Biochemist: The target is a transcriptional regulator from Pseudomonadota, possibly just one domain of it: MPTETSISFDSPELLWKVLTAKRWELLKVMVGAGPLALREIARRTGRAVKSVHMDVHALLDAGVIERRAAGFILPYDAVHVDFFLKAG

The starting nanobody, numbered sequentially along its chain, is: QVQLVESGGGSVQPGGSLRLSCVVSGYSVNRLAMGWFRQVPGKGLEWVSGIIGLDGLTYYADSVKGRFTISQDNAKNTVYLQMNSLKPEDTAMYYCAANDLYDDSYYPETYWGKGTQVTVSS

Structural biologist: Every structure here, and every gain, loss or lack of change, is a computed estimate rather than a measurement.

Biochemist: The first variant is Y59M, in CDR2. What does the tyrosine touch, and how does methionine do?

Structural biologist: Tyr59 rests against the target's Pro12, Leu15 and Trp16. The modelled interaction gets stronger, so this variant becomes the parent. Met59 keeps all three partners, and its flexible, nonpolar chain may fit this helical surface more comfortably. Elsewhere, the binder's Tyr106 gains a hydrogen bond to the target's Ala58 backbone, while its Ala33 loses one to Trp16.

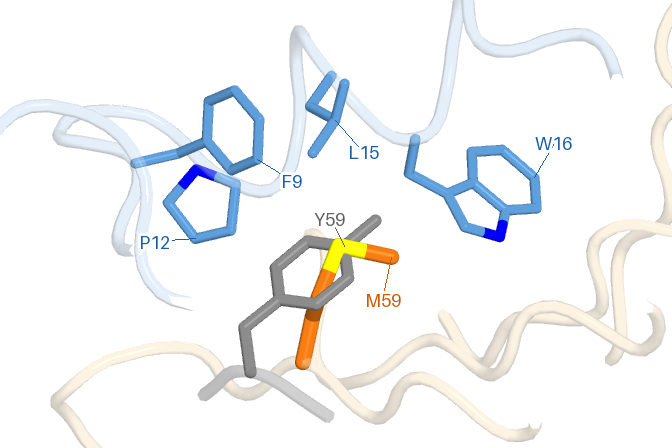
Y59M beside the target's Phe9, Pro12, Leu15 and Trp16, with the old side chain gray, the new one orange and target residues blue. In every panel, a dashed line is a polar contact in that particular model; the text follows the consensus of the predictions, so the two can differ.

Biochemist: What about L54F, in the same loop?

Structural biologist: Leu54 touches the target's Ala21. With phenylalanine, the modelled interaction is essentially unchanged, and the parent stays. The ring also reaches the target's Trp24, but the binder's Asp55 loses its salt bridge to Lys28, so gain and loss may cancel.

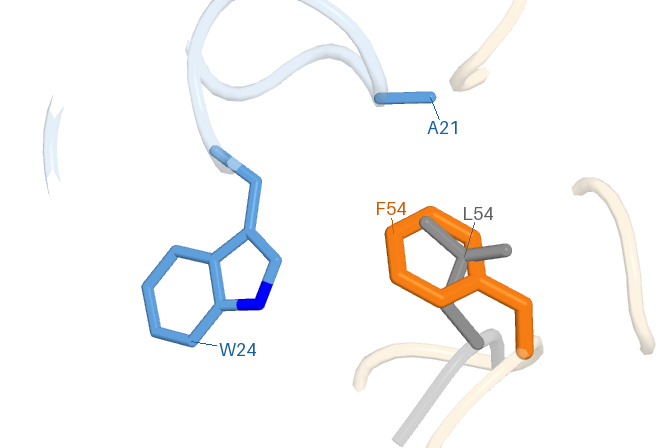
L54F with the target's Ala21 and Trp24.

Biochemist: And Y107K, in CDR3?

Structural biologist: Tyr107 only grazes the target's Asp61. The modelled interaction holds about level, so the substitution is not kept. Lysine finds no lasting partner despite the nearby acid, suggesting that this side chain contributes little.

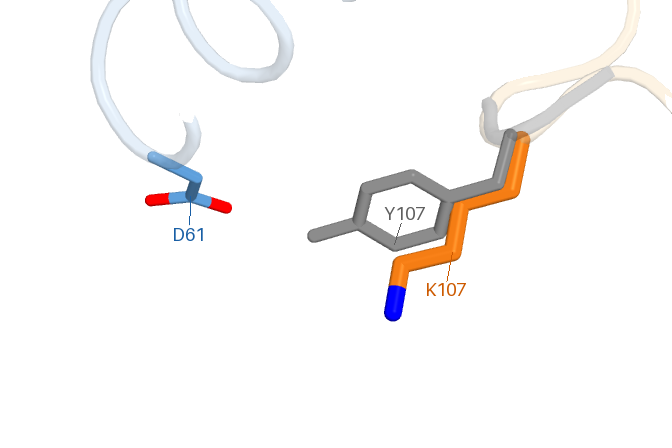
Y107K with the target's Asp61.

Biochemist: What happens next door with Y106V?

Structural biologist: Tyr106 lies against the target's Met54, His57 and Ala58, and hydrogen-bonds to Asp61 and the backbones of His57 and Ala58. Its own backbone bonds to the target's Arg23. Valine weakens the modelled interaction. Only the Arg23 bond survives, and although the binder's Tyr107 picks up Asp61, that apparently cannot replace a ring that both packs and carries a hydroxyl.

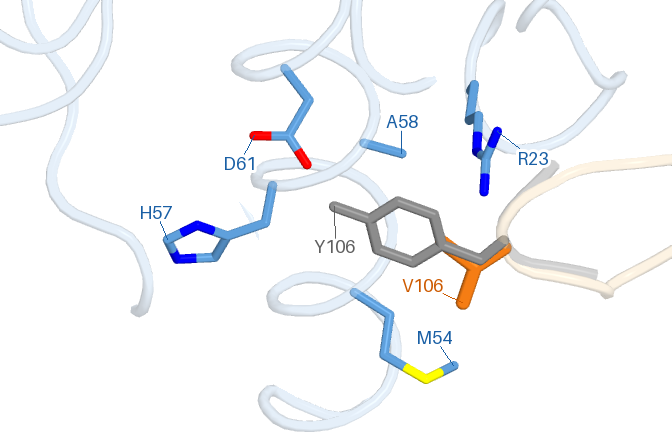
Y106V with the target's Arg23, Met54, His57, Ala58 and Asp61.

Biochemist: How does L101P fare, also in CDR3?

Structural biologist: Leu101 sits against the target's Thr20 and forms a backbone-to-backbone hydrogen bond with Ala21. The modelled interaction gets much weaker. The binder shifts, and Pro101 merely brushes the target's Lys22. Proline lacks an amide hydrogen and restricts the loop, but losing leucine's packing could matter just as much.

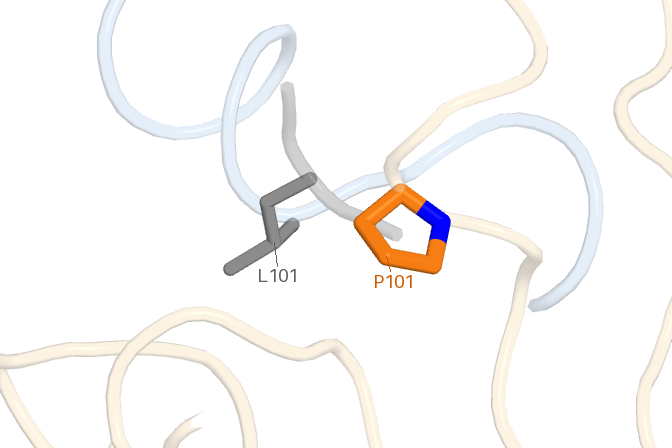
L101P, with the parent superimposed on the variant's pose.

Biochemist: What does Y102R do?

Structural biologist: Tyr102 covers the target's Ala21, and replacing it makes the modelled interaction weaker. Arginine makes no stable contact. A flat ring probably suits that small nonpolar residue better than a positive charge, particularly with the target's Lys22 and Arg23 next along the chain.

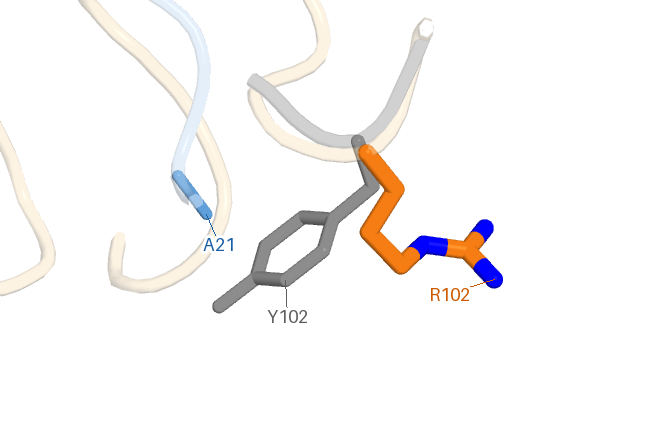
Y102R with the target's Ala21.

Biochemist: Back in CDR2, what about G50K?

Structural biologist: Gly50 has only glancing contact with the target's Trp16. The modelled interaction is far weaker with lysine. No reliable pose emerges, so I can only infer that a long, charged side chain crowds the space around the tryptophan.

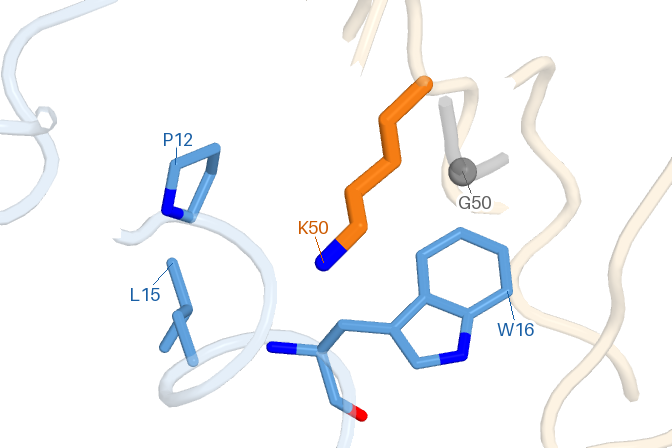
G50K with the target's Pro12, Leu15 and Trp16.

Biochemist: How does L101D compare with the parent?

Structural biologist: It replaces the leucine that meets the target's Thr20 and Ala21, and the modelled interaction weakens sharply. Asp101 hydrogen-bonds to Thr20 and touches Lys22, but the binder moves and the Ala21 backbone bond disappears. Its Ala33 and Met59 also lose the target's Trp16 and Pro12, respectively. Aspartate has an amide hydrogen, so leucine's side chain itself seems important.

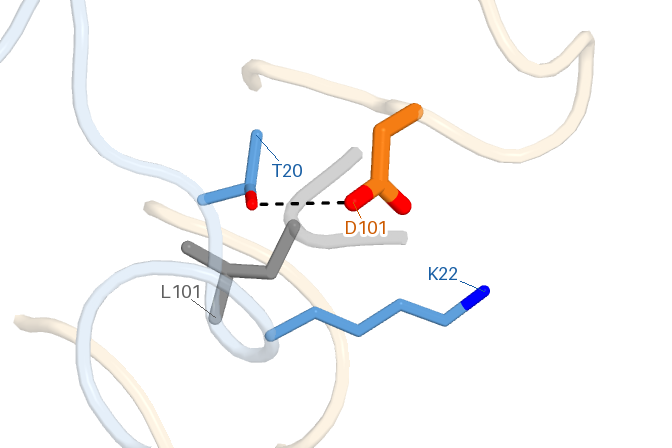
L101D with the target's Thr20 and Lys22, the parent superimposed on the variant's pose.

Biochemist: And L101S, which is small and uncharged?

Structural biologist: Again the leucine against the target's Thr20 goes, and the modelled interaction gets much weaker. The binder has no dependable placement. Serine is neutral, so charge alone seems unlikely to explain this position's sensitivity.

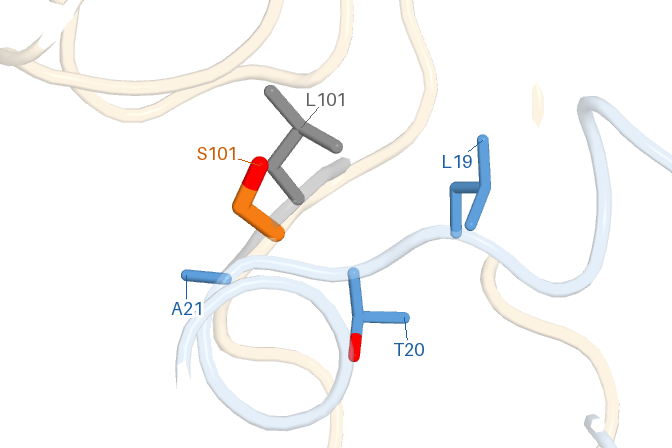
L101S with the target's Leu19, Thr20 and Ala21.

Biochemist: L101H is closer to leucine in size. What happens?

Structural biologist: The same contacts with the target's Thr20 and Ala21 are at stake. Here too the modelled interaction is far weaker, and the pose is uncertain. Together, these substitutions suggest that leucine's branched, nonpolar shape seats the loop so that the backbones can pair.

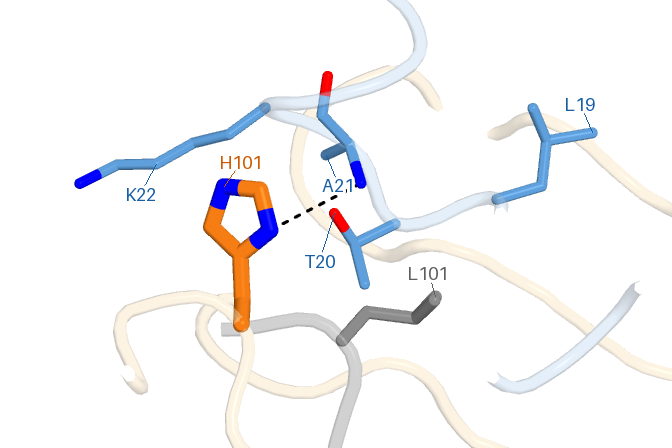
L101H with the target's Leu19, Thr20, Ala21 and Lys22.

Biochemist: What about A97L, at the base of CDR3?

Structural biologist: Ala97 nestles against the target's Trp16. Leucine gives a weaker modelled interaction. It still touches Trp16, but the binder's Trp47 loses the target's Glu13, and Met59 loses Pro12. New contacts appear, including a salt bridge from the binder's Lys65 to the target's Asp82, yet the extra bulk probably disturbs a close fit.

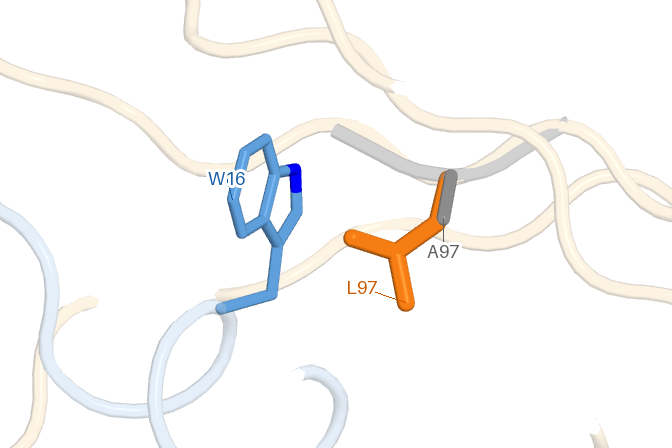
A97L with the target's Trp16, the parent superimposed on the variant's pose.

Biochemist: What comes of D55F, in CDR2?

Structural biologist: Asp55 touches and hydrogen-bonds to the target's Trp24, and forms a salt bridge with Lys28. The modelled interaction strengthens, and this variant, still carrying Met59, becomes the parent. Phe55 spreads across the target's Leu19, Thr20, Ala21 and Trp24, while the binder's Leu54 loses Ala21. Covering this largely nonpolar patch is probably worth more than the polar bonds surrendered.

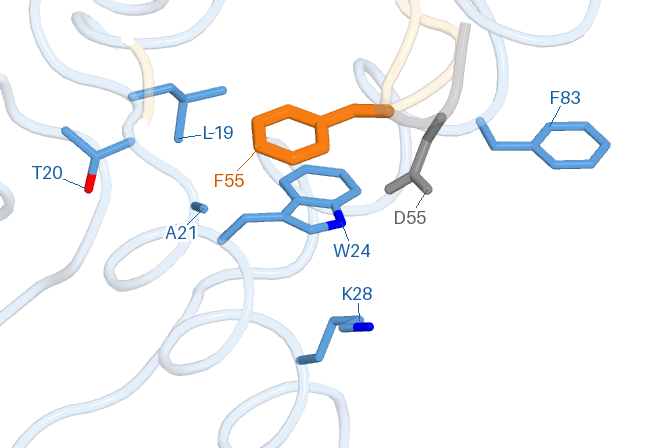
D55F with the target's Leu19, Thr20, Ala21, Trp24, Lys28 and Phe83.

Biochemist: How does G50R do on that parent?

Structural biologist: The glycine just skims the target's Trp16, and with arginine the modelled interaction becomes much weaker. Arg50 does lie against Trp16, but the binder shifts, and its Ala33, Met34 and Phe37 all lose that tryptophan. As with lysine, there seems to be no room for a long, charged side chain.

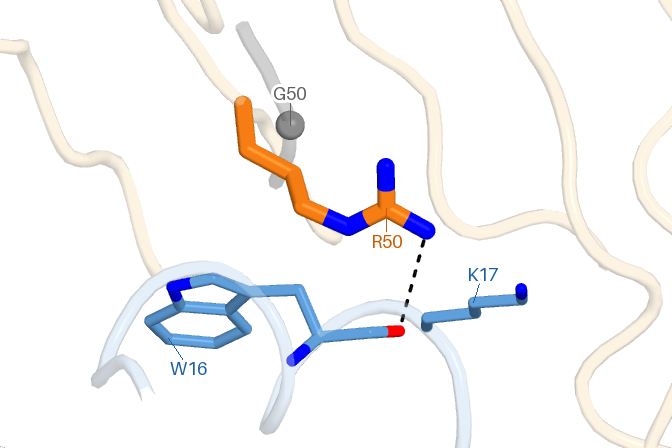
G50R with the target's Trp16 and Lys17.

Biochemist: And L57N, also in CDR2?

Structural biologist: Leu57 leans on the target's Trp24. The modelled interaction gets weaker. Asn57 still reaches Trp24, but the binder's Phe55 loses the target's Thr20. A polar amide is presumably a poorer neighbour for these rings than leucine.

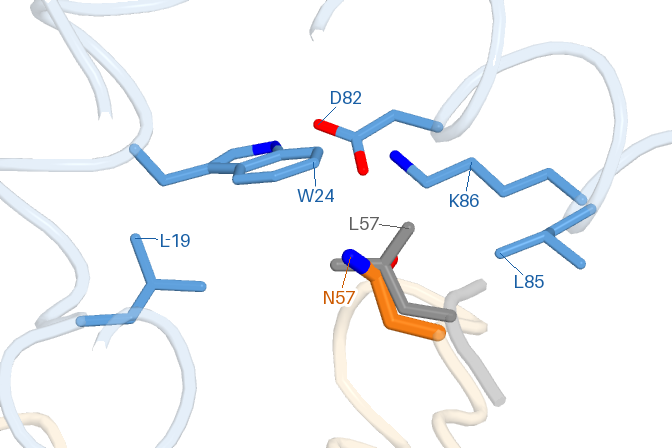
L57N with the target's Leu19, Trp24, Asp82, Leu85 and Lys86.

Biochemist: What does S105N change in CDR3?

Structural biologist: Ser105 hydrogen-bonds through its backbone to the target's Arg23. The modelled interaction stays much the same, so the parent stands. Asparagine keeps that bond, as expected for a contact made by the main chain.

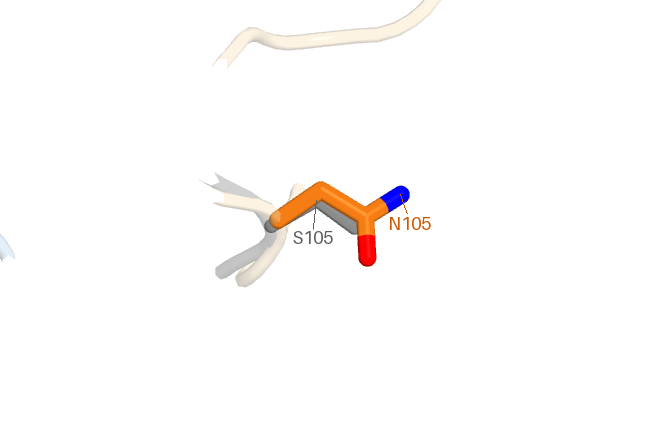
S105N in the binder.

Biochemist: And I51T, in CDR2?

Structural biologist: Ile51 hardly meets the target's Trp16. There is no appreciable change in the modelled interaction, and threonine is not adopted. Its contact is equally faint, suggesting that neither side chain does much at the interface.

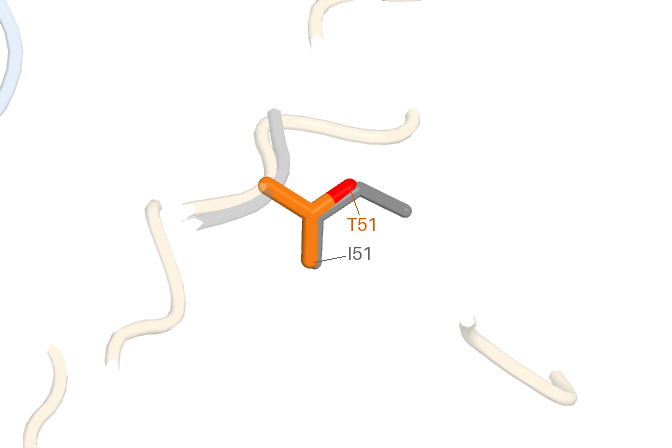
I51T in the binder.

Biochemist: Which design comes out best overall?

Structural biologist: The one carrying D55F+Y59M. Its modelled interaction is much stronger than the starting nanobody's, although the predicted interface is only moderately certain.

Its sequence is: QVQLVESGGGSVQPGGSLRLSCVVSGYSVNRLAMGWFRQVPGKGLEWVSGIIGLFGLTMYADSVKGRFTISQDNAKNTVYLQMNSLKPEDTAMYYCAANDLYDDSYYPETYWGKGTQVTVSS

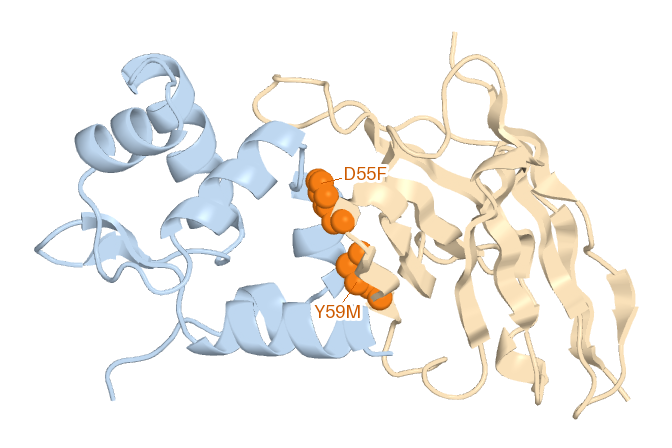
The whole final complex, with the target pale blue, the binder pale orange and the side chains that differ from the start as orange spheres.

Biochemist: So what does this target want from a binder?

Structural biologist: The predictions favor a close enclosure for the target's Trp16, built from the binder's Ala33, Met34, Phe37, Trp47, Met59, Ala97 and Asn99. Methionine is preferred to tyrosine at 59, while positions 50 and 97 appear to need small residues. For the target's Leu19 to Trp24 stretch, they favor nonpolar cover from the binder's Phe55, Leu57 and Tyr102, and especially Leu101, whose backbone pairs with Ala21.

The binder's Tyr106 supplies a ring and hydroxyl for the target's helix from Met54 to Asp61. Its Asp104 forms a salt bridge with the target's Lys22, though no variant tests that. Binder positions 51, 54, 105 and 107 each tolerate the one substitution tried.

The predictions argue against long, charged side chains at binder position 50, extra bulk at 97, proline or polar residues at 101, asparagine at 57, and giving up the rings at 102 and 106.